# Minibinder variants against a muconolactone isomerase domain-containing protein

Target sequence: MKYLVTGHQVIPGAGHTDQVNYLRAAKAWVKRHKEAGQLEAVYSFTDGGGVFIMNVSSHEELMKLLLTFPLSPLTQWSVRPMIDFVESADIIINTLKNFA

Starting binder sequence: SSDDMKDLQFDGLNDAELQVKFKAVHKKLLAKYKRLKKAARKDNKAAQFMLKIQADILDDMAKTDDPDEVLSLGEIFNNFSPLIEAIIARDNQ

This is the structural model for those sequences.
């Protein structure tokens, strides 16, 4: 199952060192989950926040990814499920043929 | 906290120093996990869910020699500790 996940982050009011450690932890989290095949793409928006394309086998797996992201306490998430375009088109075509 | 952040500072350490510090961090976090697990009610599903994540983190920490992985896992562990403590405090009221 694939999800478009966007996050808006409030920059921590914590000290300079805390922000560095959170970002280092986030980089390692990204590497770990990319290597596990759970992240297909990860980008920062130039005006703040970021985007993931998550590939997971269950909603529980998705929830664990979101909750274990190191910046999660400071992140507002938007989650949008995705389907392969051709699979989606085939479903719609077959449905419409049944009503034609 | 700043003390939790200092525990996860690995810059400038050689391989032997890293292994000593990784074992110390794992031991400290394992002790905290055991205290939280003992204090949390077994029927509190939110606490037990977070404790399971912490247990998996500790297992993963023991399998890696990468300081960036230990930092990441330790920060995630520390994100859950105060939440579990808050649940325990609420349950004891």
């Amino acid at each position: 199952m694939k999800y478009l996940v966007t996050g808006h982050q409030v920059i921590p009011g914590a000290g300079h060192t805390d922000q560095v450690n959170y970002l280092r932890a986030a980089k390692a989290w990204v590497k770990r989950h990319k290597e596990a095949g759970q992240l297909e793409a990860v980008y920062s928006f130039t005006d703040g926040g970021g985007v993931f394309i998550m590939n997971v086998s269950s909603h529980e797996e998705l929830m664990k990814l979101l909750l274990t992201f190191p910046l999660s306490p400071l992140t507002q998430w938007s989650v949008r499920p995705m389907i392969d375009f051709v699979e989606s088109a085939d479903i719609i075509i077959n449905t419409l043929k049944n009503f034609a | 906290s700043s003390d939790d952040m200092k525990d996860l500072q690995f810059d400038g350490l050689n391989d032997a120093e890293l292994q000593v510090k990784f074992k110390a961090v794992h031991k400290k976090l394992l002790a905290k996990y055991k205290r939280l697990k003992k204090a949390a009610r077994k029927d509190n599903k939110a606490a037990q869910f977070m404790l399971k994540i912490q247990a998996d983190i500790l297992d993963d920490m023991a399998k890696t020699d990468d300081p960036d992985e230990v930092l990441s896992l330790g920060e995630i562990f520390n994100n859950f500790s105060p939440l579990i403590e808050a649940i325990i405090a609420r349950d004891n009221q």

The site on this muconolactone isomerase domain-containing protein spans two helical stretches, D18 to R32 and E60 to T68, plus loop residues F69, P70 and P73. The 93-residue binder meets it mainly through helix 4. All structures and effects on binding are computed by a predictive model, and none is measured. Each trial edits the baseline, meaning the best binder so far.

## Binder loops and position 72

Trial 1 is D66I, at a binder loop residue that only grazes target K31. According to the prediction, the edit makes the binder worse at holding the target. The variant cannot be placed reliably, and so faint an original contact does not explain the loss.

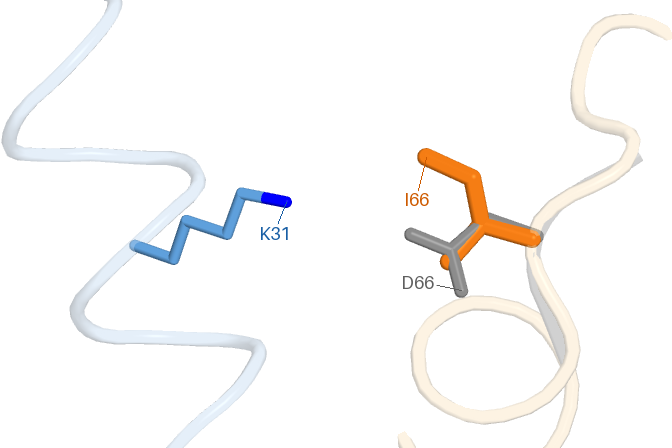
D66I near target K31, with the variant laid onto the earlier design's pose, the old side chain in gray, the new one in orange and the target residue in blue. Here and below, any dashes link polar atoms that lie close in one sampled model; some don't hold up in repeat predictions, and the text doesn't count them.

Trial 2 is S72A. Binder S72 rests against target A25 and hydrogen bonds to its backbone and to target R32. In terms of binding, the edit is predicted to make the binder inferior to the baseline. The new pose is uncertain, but alanine lacks the hydroxyl behind those bonds, a likely cost.

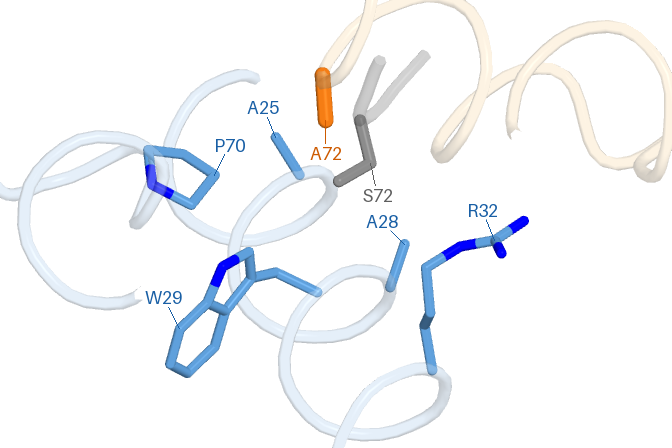
S72A with target A25, A28, W29, R32 and P70.

Trial 3 is T64V, at a binder loop position with no lasting target contact. In this model, the edit appears to leave the binder worse at binding. No dependable pose emerges, and the contacts offer no explanation.

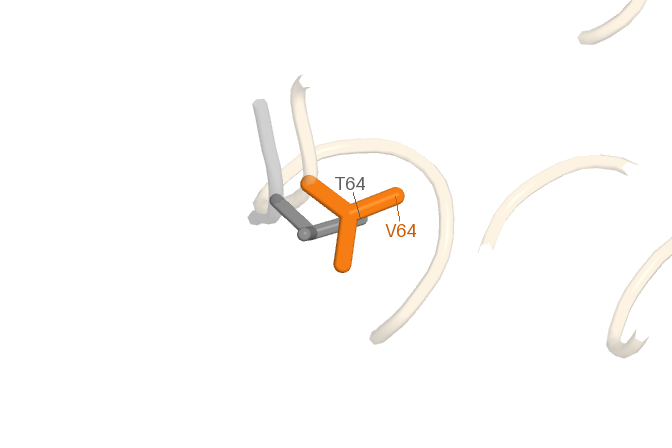
T64V, with no target residue close enough to be drawn.

Trial 4 is D11E, at the binder loop aspartate that forms a salt bridge with target R24. The prediction is a weaker hold on the target. The variant's placement is unclear. Since the charge is unchanged, the longer side chain may suit the bridge less well.

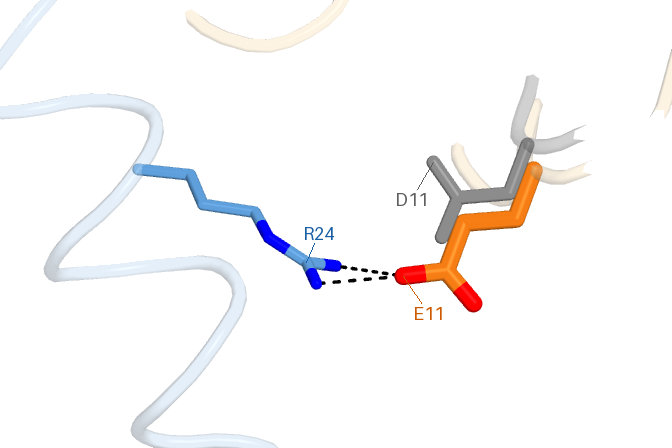
D11E with target R24.

Trial 5 is S72W, replacing the serine that bonds to target A25 and R32. Predicted binding is inferior to the baseline's. The complex has no trustworthy arrangement. Tryptophan removes the hydroxyl and is probably too large to lie so near the target backbone.

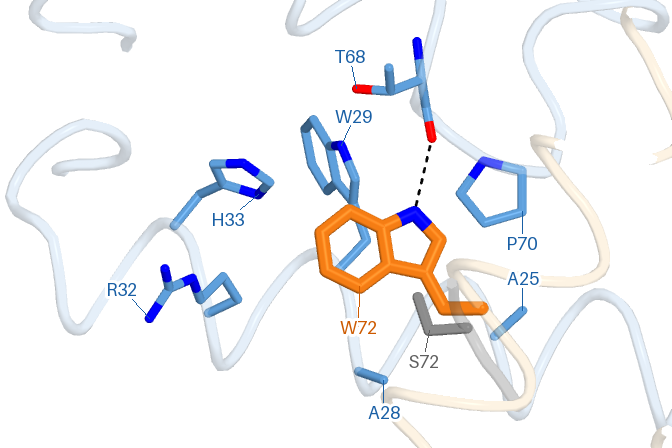
S72W among target A25, A28, W29, R32, H33, T68 and P70.

## Binder helix 4 along the target helices and loop

Trial 6 is I76L. Binder I76 lies against target T68 and P70. In this model, the edit appears to weaken binding. The new contacts cannot be read with confidence. Leucine is similar in size and hydrophobicity, so its different branching may be responsible.

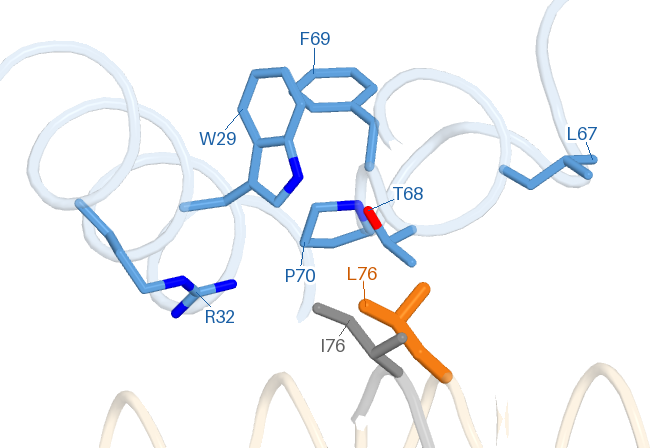
I76L with target W29, R32 and L67 to P70.

Trial 7 is N79V. Binder N79 hydrogen bonds to the backbone of target P70 and touches target P73. According to the prediction, the binder holds the target less well. Its pose is again uncertain, but valine's side chain cannot donate a hydrogen bond, which plausibly matters here. The starting design remains the baseline.

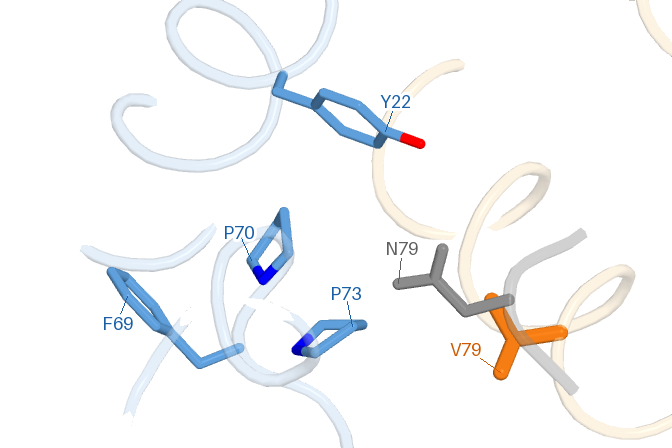
N79V with target Y22, F69, P70 and P73.

Trial 8 is E75I, at a glutamate that leans on target A25. In terms of predicted binding, the edit makes the binder far superior to the baseline, and it is carried forward. Binder I75 contacts target N21 and Y22 as well as A25. A hydrophobic side chain probably suits the alanine methyl and tyrosine ring better than a carboxylate, which is costly to shield from water without a charged partner.

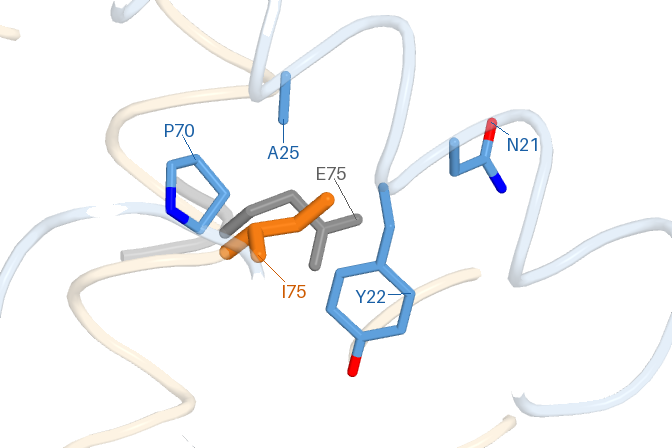
E75I with target N21, Y22, A25 and P70.

Trial 9 is L71Y, at a leucine lying against target R24. In this model, the edit appears to leave the binder far worse at binding. Binder Y71 touches target R24 and A25 and hydrogen bonds to target N21, while binder I75 loses its contact with that asparagine. The larger ring may disturb neighboring packing by more than its new bond repays.

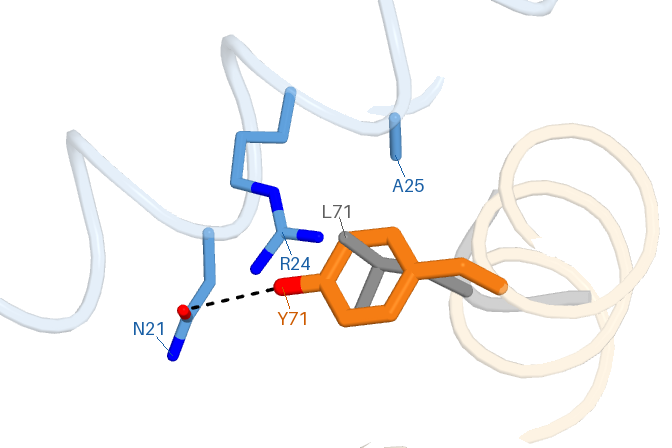
L71Y with target N21, R24 and A25.

Trial 10 is I76Q, at the isoleucine touching target T68 and P70. According to the prediction, the edit makes the binder better at holding the target, so it joins E75I in the baseline. Binder Q76 keeps only the T68 contact, and binder D60 gains packing and a salt bridge with target R32. Binder F49, I53 and E69 lose packing against target L67, T68 and R32, respectively. A flexible, polar glutamine may permit a favorable shift that leucine does not, although I76L was tested without E75I.

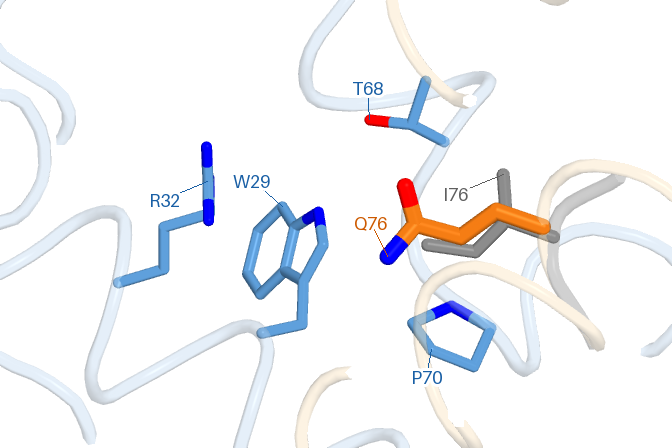
I76Q with target W29, R32, T68 and P70.

## The target helix around K64 and L67

Trial 11 is D56G, at a residue in binder helix 3 that forms a salt bridge with target K64. Expected binding is about on par with the baseline, which stays as it is. Binder G56 makes no persistent target contact. The bridge seems to add little, as is common when water competes for the charges.

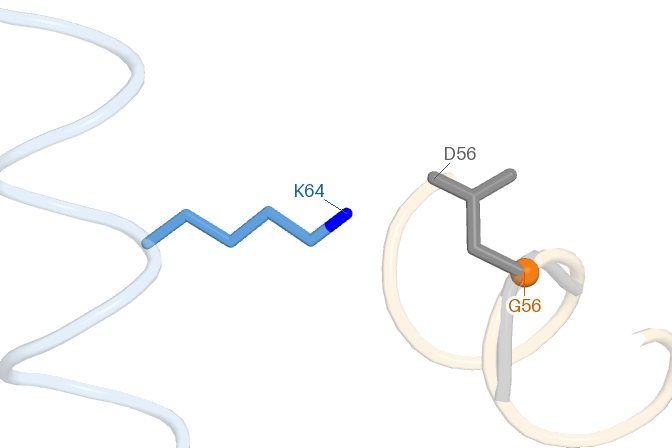
D56G with target K64.

Trial 12 is F80Y. Binder F80 sits against target L67 and T68. In this model, binding appears far worse. Binder Y80 still touches target L67 and hydrogen bonds to its backbone, but loses target T68. Accommodating the added hydroxyl may force the ring into a poorer position.

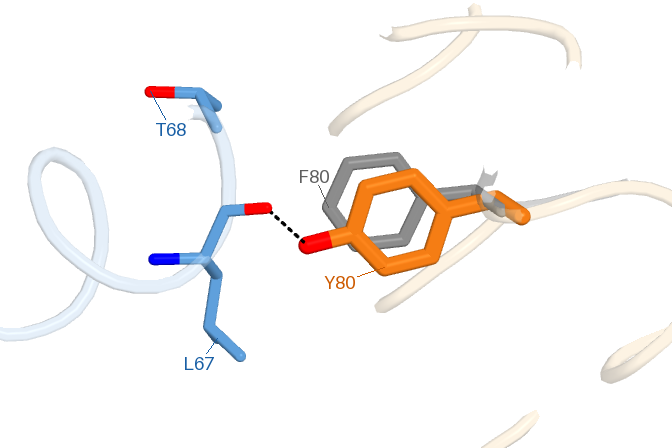
F80Y with target L67 and T68.

## The target helix around R24 and A25

Trial 13 is S72Y. In the current baseline, binder S72 touches target A25 and hydrogen bonds to its backbone. The prediction is a far weaker hold on the target, and no reliable placement emerges. With alanine and tryptophan also losing, this position seems to need both small size and a hydroxyl close to the main chain.

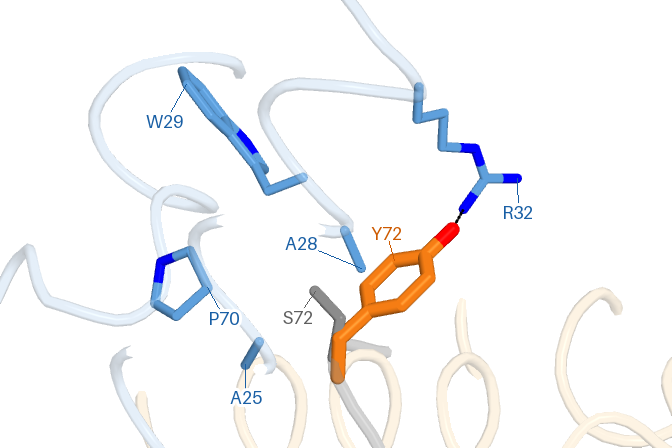
S72Y with target A25, A28, W29, R32 and P70.

Trial 14 is L71D, at the leucine beside target R24. In computed binding, the variant is far inferior to the baseline. Despite its opposite charge, binder D71 makes no steady contact with that arginine or any other target residue. Binder I75 trades target P70 for N21 and A25, and binder E69 regains packing against target R32. Binder M5 and I53 lose target N21 and K64, respectively. Together with L71Y, this suggests a need for a medium-sized nonpolar side chain.

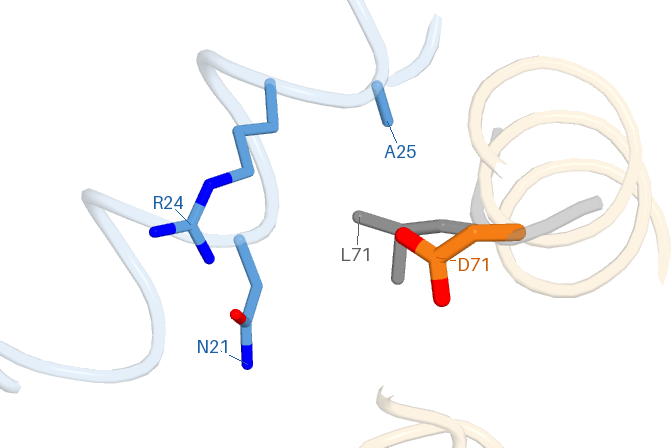
L71D with target N21, R24 and A25.

## The flanks of the site at target L67 and D18

Trial 15 is F80L, replacing the ring that contacts target L67 and T68. In this model, the edit appears to leave the binder better at binding, and it enters the baseline. Binder L80 only brushes target L67, but binder F49 regains its packing there. The smaller side chain may make room for F49, which would also fit the poor result with bulkier tyrosine.

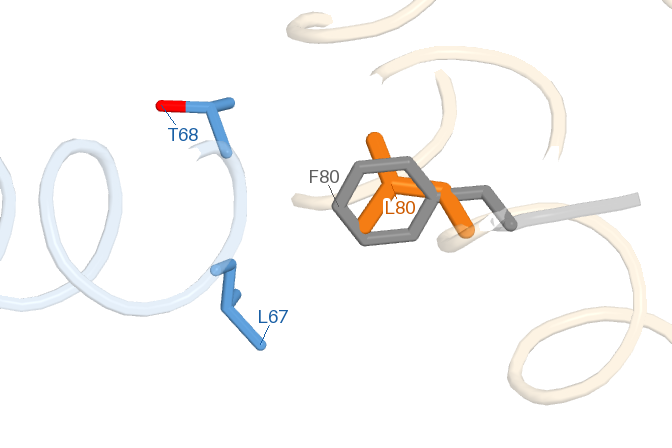
F80L with target L67 and T68.

Trial 16 is M5Q, in binder helix 1, where the methionine now rests on target N21 and Y22. According to the prediction, the binder is about as good at holding the target as before, and the edit is not kept. Binder Q5 instead touches and hydrogen bonds to target D18, perhaps an even exchange.

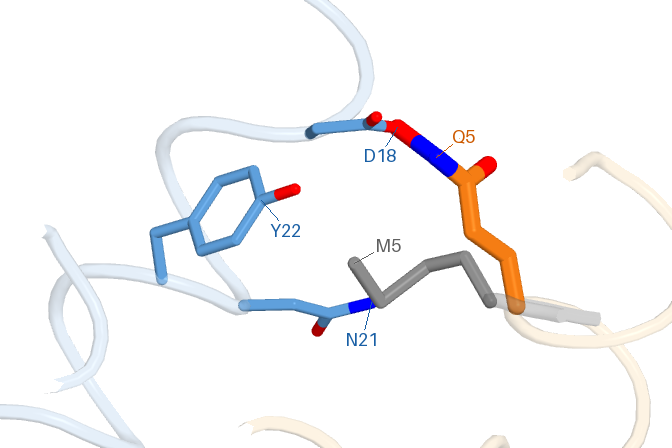
M5Q with target D18, N21 and Y22.

## The whole interface

The best design of the series carries E75I, I76Q and F80L. It is predicted to bind far better than the start, and its interface is modelled with confidence.

Final binder sequence: SSDDMKDLQFDGLNDAELQVKFKAVHKKLLAKYKRLKKAARKDNKAAQFMLKIQADILDDMAKTDDPDEVLSLGIQFNNLSPLIEAIIARDNQ

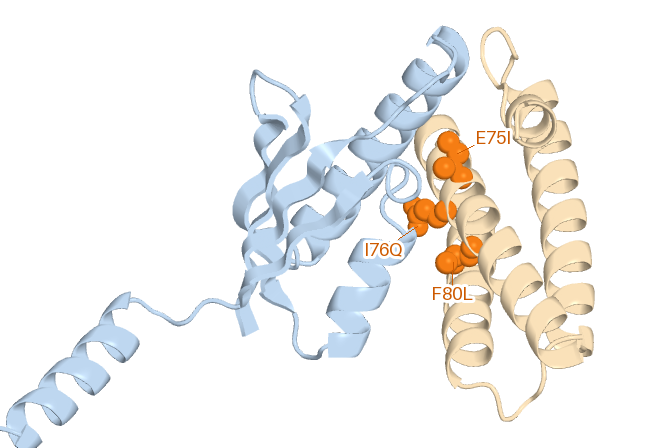
The final complex, with the target in pale blue, the binder in pale orange and the side chains that differ from the start as orange spheres.

The predictions favor an interface carried by binder helix 4, with aliphatic side chains at positions 71 and 75. In the final model, binder L71 lies against target N21 and R24, and binder I75 against target Y22 and P70. They also favor compact polar residues that bond to the target backbone: binder S72 at target A25, and binder N79 at target P70. Glutamine is preferred at binder position 76, beside target T68, and leucine at 80, with binder F49 covering target E60, M63 and L67.

Among the salt bridges, binder D11 is preferred over glutamate opposite target R24, while binder D56 appears dispensable. Binder D60 and E69 both pair with target R32, though neither is tested directly. Binder position 5 accepts methionine or glutamine.

In the binder, the predictions argue against alanine or large aromatics at 72, tyrosine or aspartate at 71, glutamate at 75, leucine at 76, valine at 79, tyrosine at 80, and the hydrophobic loop edits T64V and D66I. At positions 71 and 80, they favor a side chain of suitable size over a bulkier one that adds a hydrogen bond.